Nanobody recognition of the tRNA-modifying enzyme MiaA

The target was tRNA (adenosine(37)-N6)-dimethylallyltransferase MiaA from Gammaproteobacteria.

Target sequence: PKAIFLMGPTASGKTALAIELRKILPVELISVDSARIYKGMDIGTAKPNAEELLAAPHRLLDIRDPSQAYSAADFRRDALAEMADITAAGRIPLLVGGTMLYFKALLEGLSPLP

Starting nanobody, numbered sequentially rather than by an antibody scheme: QVQLQESGGGLVQAGGSLRLSCAASGSISSIQASGWYRQAPGKEREFVATITSDGRTNYADSVKGRFTISRDNAKNTVYLQMNSLKPEDTAVYYCAVNARLPDNPLRYDVYWGQGTQVTVSS

All structures and binding outcomes described here were predicted by computation, not measured.

1. The mutant A33Y/A96F was strongly disfavored by the calculation. In the starting design, the nanobody's A33 in CDR1 lay against target A50, and its A96 in CDR3 grazed target L54. With aromatic rings at both positions, no reliable pose emerged, perhaps because the space beside this target helix was too tight for the pair.

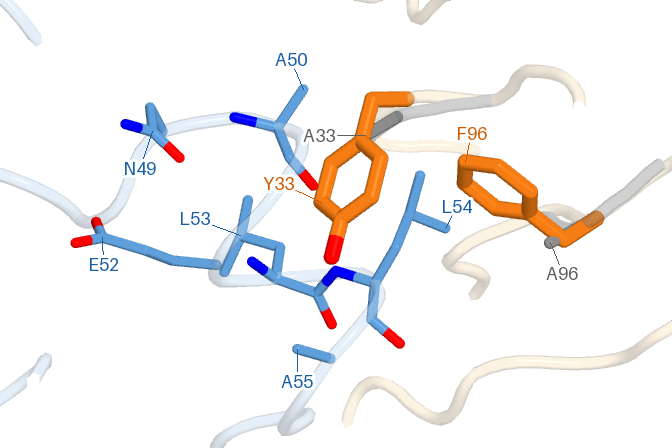
A33Y/A96F laid onto the earlier pose near target A50, L53 and L54, with old side chains gray, new ones orange and target residues blue. Throughout, dashed lines are the polar contacts of just the one model drawn; the discussion ignores those that don't recur across predictions.

2. For N58H/R107Q, the calculation was also heavily unfavorable. The binder's N58 in CDR2 had only brushed target E51, whereas R107 in CDR3 formed a salt bridge with target D85 and rested against the like-charged target R59. Glutamine would remove both the repulsion and the salt bridge, but the mutant could not be placed with confidence, so the cause remained uncertain.

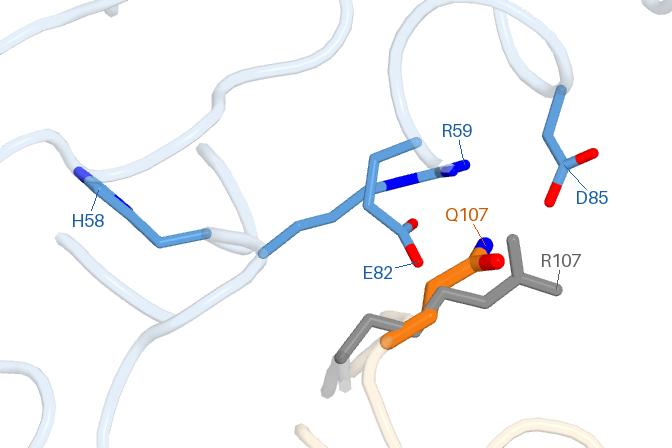
R107Q beside target R59, E82 and D85.

3. Q32D/R107E/V110A was disfavored by a wide margin. The binder's Q32 in CDR1 had touched target L53 and hydrogen-bonded to D62, while V110 in CDR3 lay on target L54 and P57. No dependable pose was found. The new carboxylates at 32 and 107 may have been repelled by target D62 and D85, respectively, and alanine offered less nonpolar surface than valine.

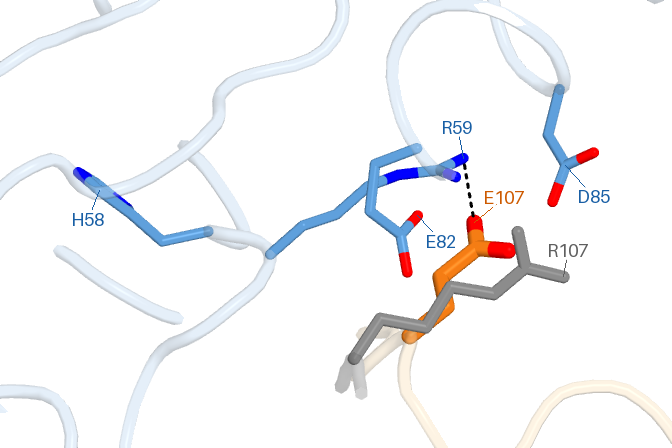
R107E near target R59, E82 and D85.

4. The calculation strongly favored T50S/D54V/L106G, which became the best design so far. In CDR2, S50 hydrogen-bonded to the backbone of target A50 and E51, where threonine had only packed. Valine at binder position 54 removed a charge that had sat near target D42, and it rested against target K39 and D62. In CDR3, L106 had touched target L60, I63, D78 and E82 and shared a backbone hydrogen bond with L60; G106 instead bonded through its backbone to target R59.

The pose shifted as well: binder Q32 moved from target L53 and D62 to P57 and the H58 backbone, and binder A33 moved from target A50 to L54. Reduced repulsion and new hydrogen bonds plausibly outweighed the lost leucine packing, although no single replacement could be credited.

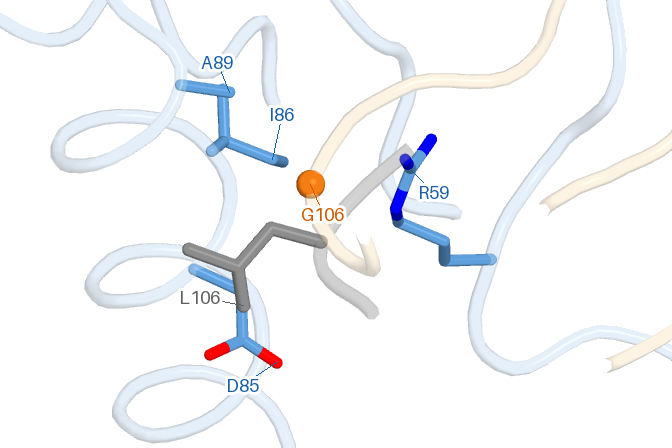
L106G near target R59, D85, I86 and A89, with the old binder laid onto the new pose.

5. Made on this new background, Q32D/S50T/N98R was sharply disfavored and yielded no trustworthy pose. All three original side chains had hydrogen-bonded to the target backbone: Q32 at H58, S50 at A50 and E51, and the CDR3 residue N98 at L54. Such bonds depend on reach and angle, which a shorter, a branched and a much longer side chain may have failed to reproduce.

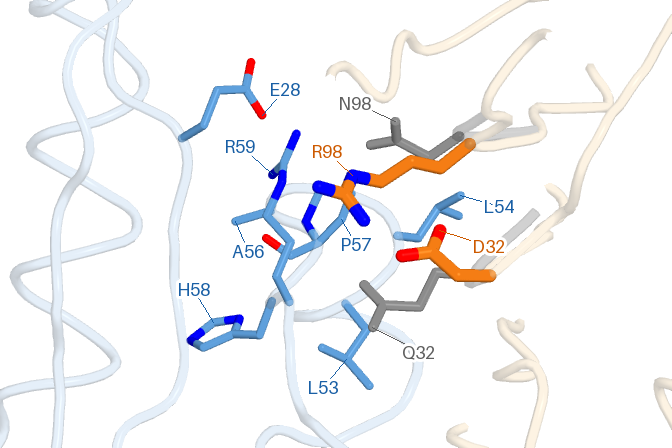
N98R and Q32D laid onto the earlier pose near target L54, P57 and H58.

6. G35N/A96V/Y108V fared far worse in the calculation than the best design so far. The binder's G35 in CDR1 had skimmed target L54, A96 had packed against that leucine, and Y108 in CDR3 had covered target P57 and R59. The mutant could not be positioned reliably. Crowding around the leucine and loss of the broad tyrosine ring were both possible causes.

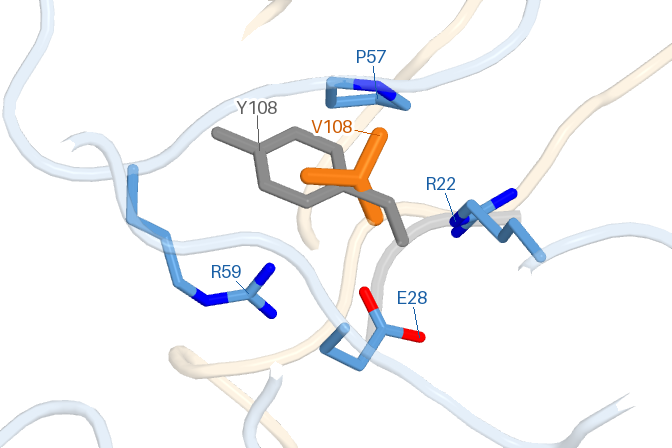
Y108V laid onto the earlier pose near target R22, E28, P57 and R59.

7. The replacements Q32G/N104Y/P105L were strongly disfavored, leaving no credible pose. Glycine removed the binder side chain that had bonded to the backbone of target H58. In CDR3, N104 had been in marginal contact with target A89, and P105 had rested on D85. Proline restricts the backbone, so its loss may also have loosened the loop.

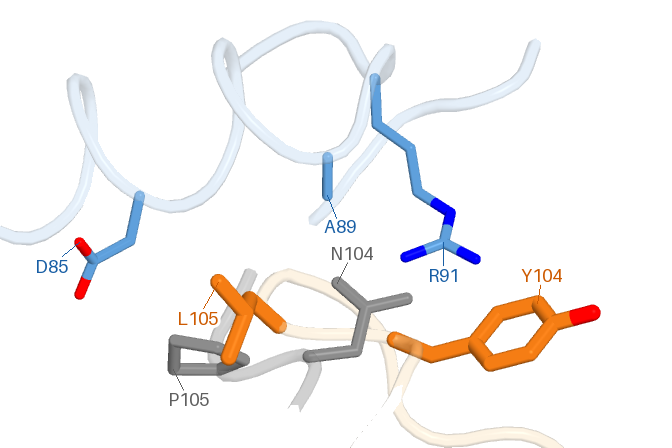
P105L and N104Y beside target D85, A89 and R91.

8. Q32M/V110Q was favored by the calculation and was carried forward. The binder's M32 gave up the hydrogen bond to target H58 but packed against L53 as well as P57 and H58, a setting suited to a flexible nonpolar chain. The binder's V110 had by now only grazed target L54, whereas Q110 hydrogen-bonded to its backbone. Either change, or both, could have supplied the gain.

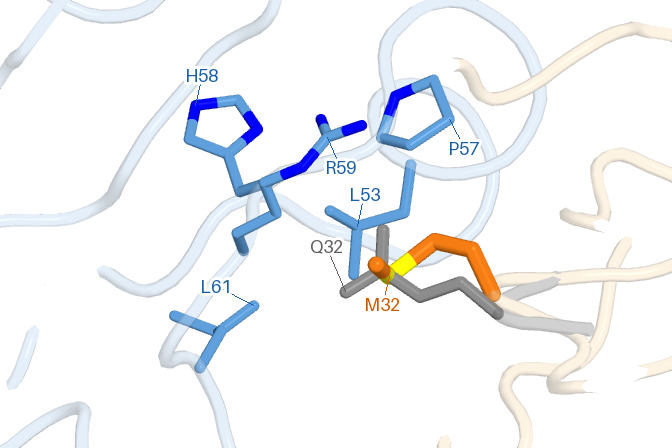
Q32M among target L53, P57 and H58.

9. The calculation heavily disfavored R56F/R100L/P105I and produced no convincing pose. The binder's R56 in CDR2 had formed salt bridges with target D42 and D62 and a hydrogen bond to the P48 backbone, despite lying near K47. R100 in CDR3 had paired with target E82, though close to R59. Nonpolar side chains could make none of these bonds, a likely cost, and the proline resting on target D85 was removed too.

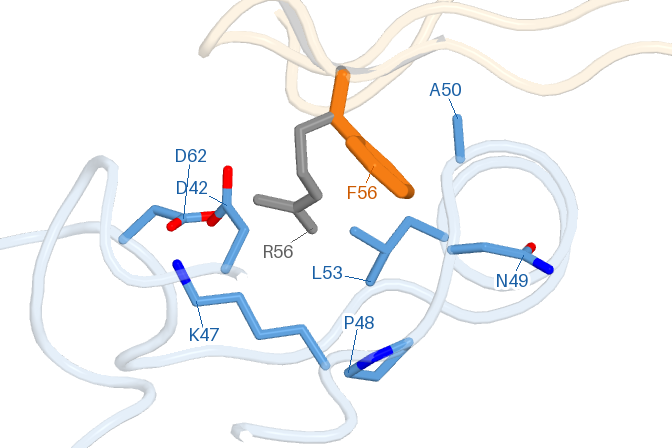
R56F laid onto the earlier pose near target D42, K47, P48 and D62.

10. G35Y/T57D/G106R was likewise disfavored by a large margin. The binder's G35 and its CDR2 residue T57 had made only glancing contact with target L54 and A50, respectively, while the G106 backbone bonded to target R59. No pose was well supported. Large side chains may not have fitted where the glycines stood, and arginine would have brought positive charge toward R59.

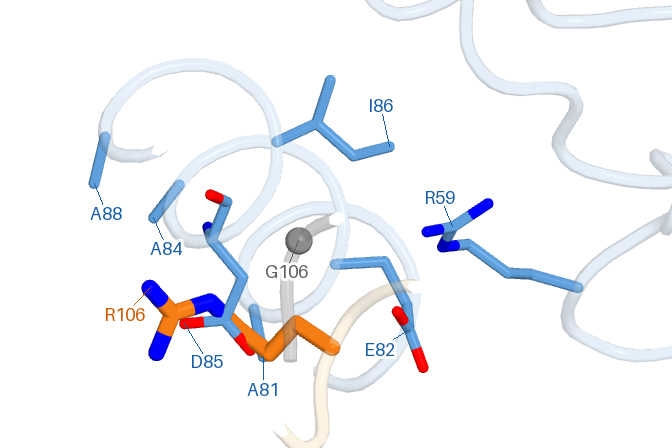
G106R laid onto the earlier pose near target R59, E82 and D85.

11. With G106S/Y108S, the calculated outcome was much worse. The binder's S106 exchanged the bond to target R59 for hydrogen bonds to E82 and the L60 backbone. Y108 had packed on target P57 and R59 and bonded through its backbone to E28, but S108 only brushed P57 and H58. The pose shifted, and binder M32 left target P57 and H58, while V54 left D62. New hydrogen bonds elsewhere apparently did not repay the lost packing.

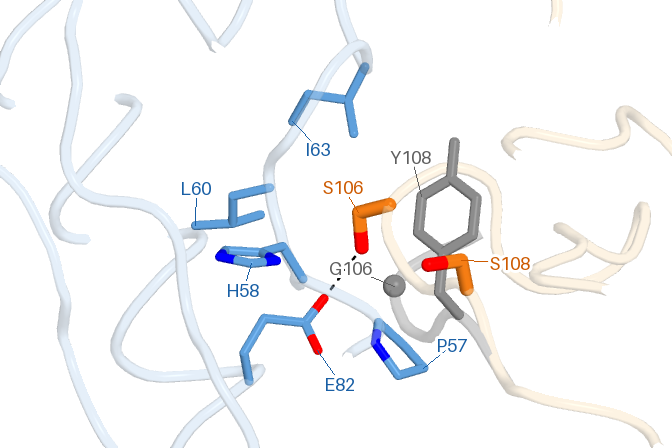
G106S and Y108S near target P57, H58, L60 and E82, with the old binder laid onto the new pose.

12. S50R/T57I/A96S was strongly disfavored, and its pose remained undetermined. The binder's S50 had fitted against target A50 and L54 and bonded to the backbone of A50 and E51, while T57 and A96 made only light contacts. Arginine might have complemented the charge of target E51, but it was probably too large for a site so close to the helix.

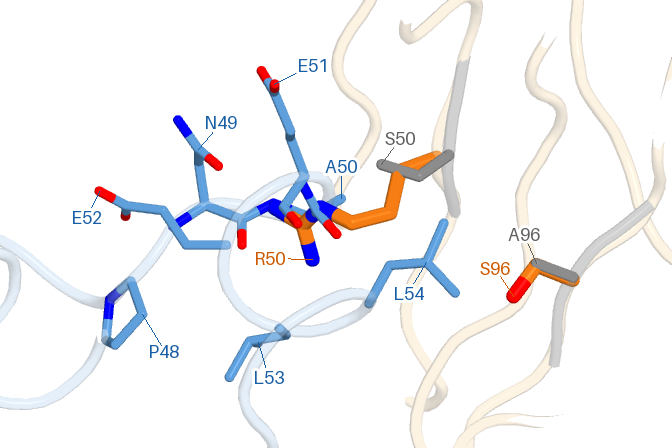
S50R and A96S laid onto the earlier pose near target A50, E51 and L54.

13. The calculation came out firmly against S34I/G106A. In CDR1, I34 grazed target L54 just as serine had. The binder's A106 kept the backbone bond to target R59 and gained contact with D85, which binder P105 lost. These modest changes did not explain so large a decline; the loop may have needed a backbone shape easiest for glycine, or isoleucine may have disturbed the nanobody itself.

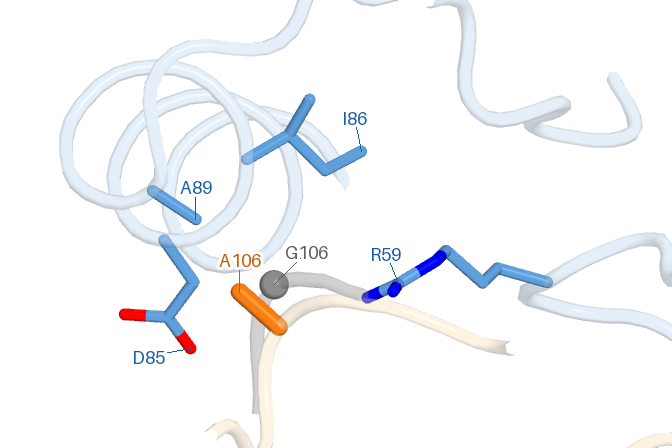
G106A beside target R59 and D85.

14. A33Y/V97M was heavily disfavored. The binder's A33 had packed on target L53 and L54, whereas Y33 touched A50 and L54, and M97 in CDR3 lost the valine's faint contact with L54. Binder Q110 and W112 gained packing on that leucine, but M32 lost target L53, S50 lost its bond to target A50, and framework F47 moved from target E51 to A50. The added bulk seemed to have unsettled the fit along the helix.

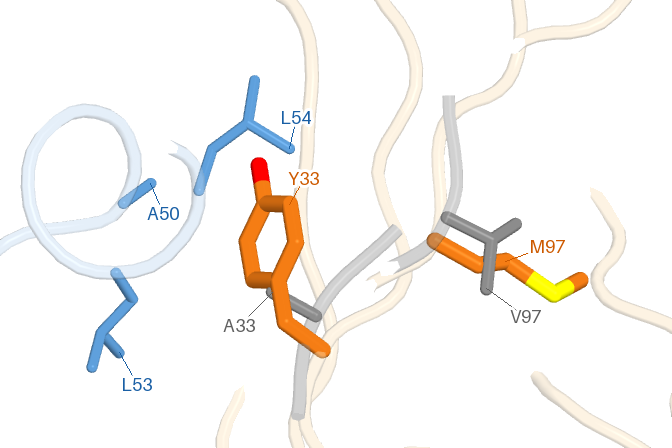
A33Y and V97M near target A50, L53 and L54.

15. The calculation favored S29Y/N58L, making it the best design so far. Neither serine nor tyrosine at CDR1 position 29 held a steady contact with the target. The binder's N58 had touched target A50 and E51 and hydrogen-bonded to E51; L58 packed on N49 and E51 instead. Elsewhere, the binder's Y108 backbone gained a bond to target R22, and S50 lost its bond to E51. Leucine may have covered the start of the helix better, but an indirect effect of tyrosine could not be excluded.

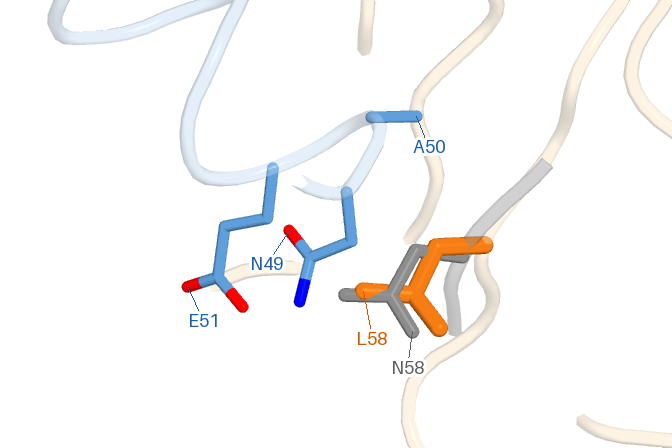
N58L beside target N49, A50 and E51.

16. S50D/L58I was disfavored by a wide margin. The binder's D50 packed against target A50 and E51 but lost the serine's hydrogen bond to the A50 backbone. I58 kept the leucine's contacts and added target A50. Aspartate cannot ordinarily donate a hydrogen bond, and its charge lay beside target E51, making it a plausible, though unproven, source of the decline.

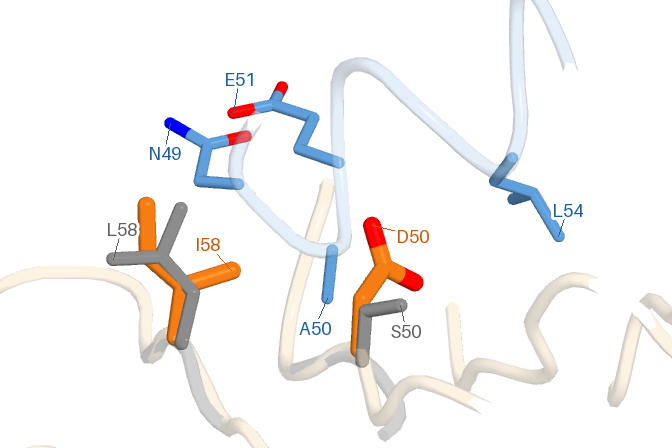
L58I and S50D near target N49, A50, E51 and L54.

17. For A33T/S50K, the calculation was strongly unfavorable and settled on no reliable pose. Threonine added a branch where the binder's alanine had met target L53 and L54, and lysine replaced the serine bonded to target A50. Mutants with either charge at binder position 50 had now fared poorly, suggesting that small size mattered more there than pairing with target E51.

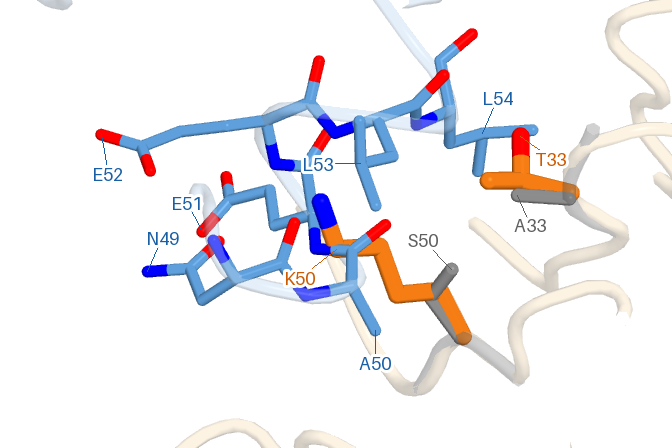
S50K and A33T laid onto the earlier pose near target A50, E51, L53 and L54.

18. L58I/R100Y was strongly disfavored by the calculation. The binder's I58 again added target A50 to its contacts, while Y100 lost the salt bridge to target E82 and found no steady partner. The binder's P105 backbone gained a bond to target R59, but A96 and N98 stopped packing on target L54. The missing salt bridge was a reasonable explanation, although isoleucine appeared in two disfavored mutants and could have contributed.

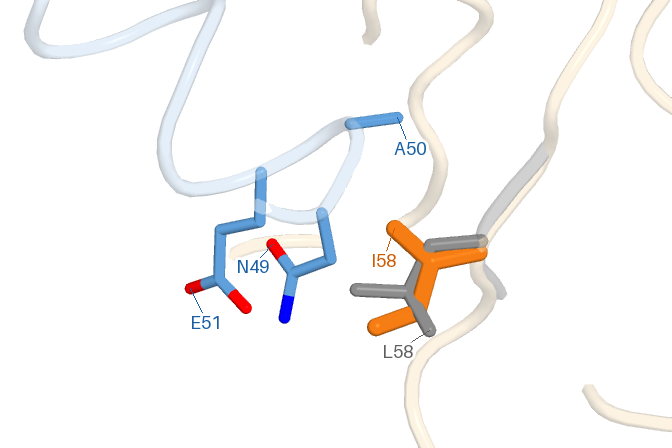
L58I beside target N49, A50 and E51.

The best design overall was mutant 15, which carried S29Y/Q32M/T50S/D54V/N58L/L106G/V110Q. The calculation favored it strongly over the starting nanobody and gave it a confident interface.

Final sequence: QVQLQESGGGLVQAGGSLRLSCAASGSIYSIMASGWYRQAPGKEREFVASITSVGRTLYADSVKGRFTISRDNAKNTVYLQMNSLKPEDTAVYYCAVNARLPDNPGRYDQYWGQGTQVTVSS

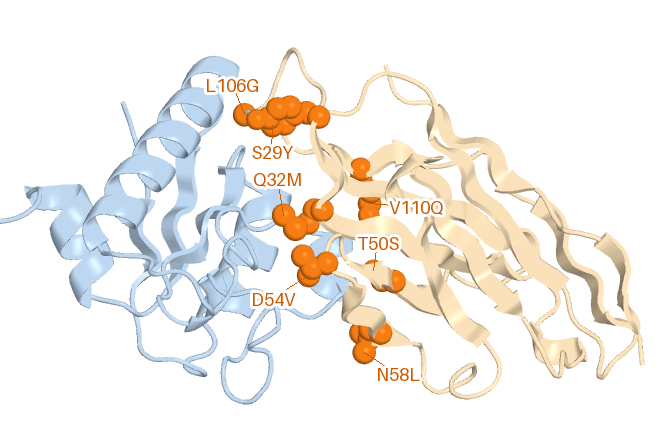
The final complex, with the target pale blue, the binder pale orange and side chains that differ from the start shown as orange spheres.

The predictions favored a close fit around target A50, E51, L53, L54 and P57. On the binder, this meant small residues at 33, 35 and 96, a small hydrogen-bond donor at 50, methionine at 32 and leucine at 58, supported by framework Y37 and F47. The amides of N98 and Q110 bonded to the backbone of target L54. Toward the acidic target residues, the favored designs placed binder R56 against D42 and D62, R100 against E82, and a neutral valine at 54. In CDR3, they kept P105 on target D85, glycine at 106 beside target R59, and the Y108 ring over target P57 and R59.

The predictions argued against added bulk beside the target helix, charge at binder position 50, acidic side chains near target carboxylates, and removal of the salt-bridging arginines or the tyrosine at 108. Because every mutant combined several replacements, these preferences were inferences from groups of changes.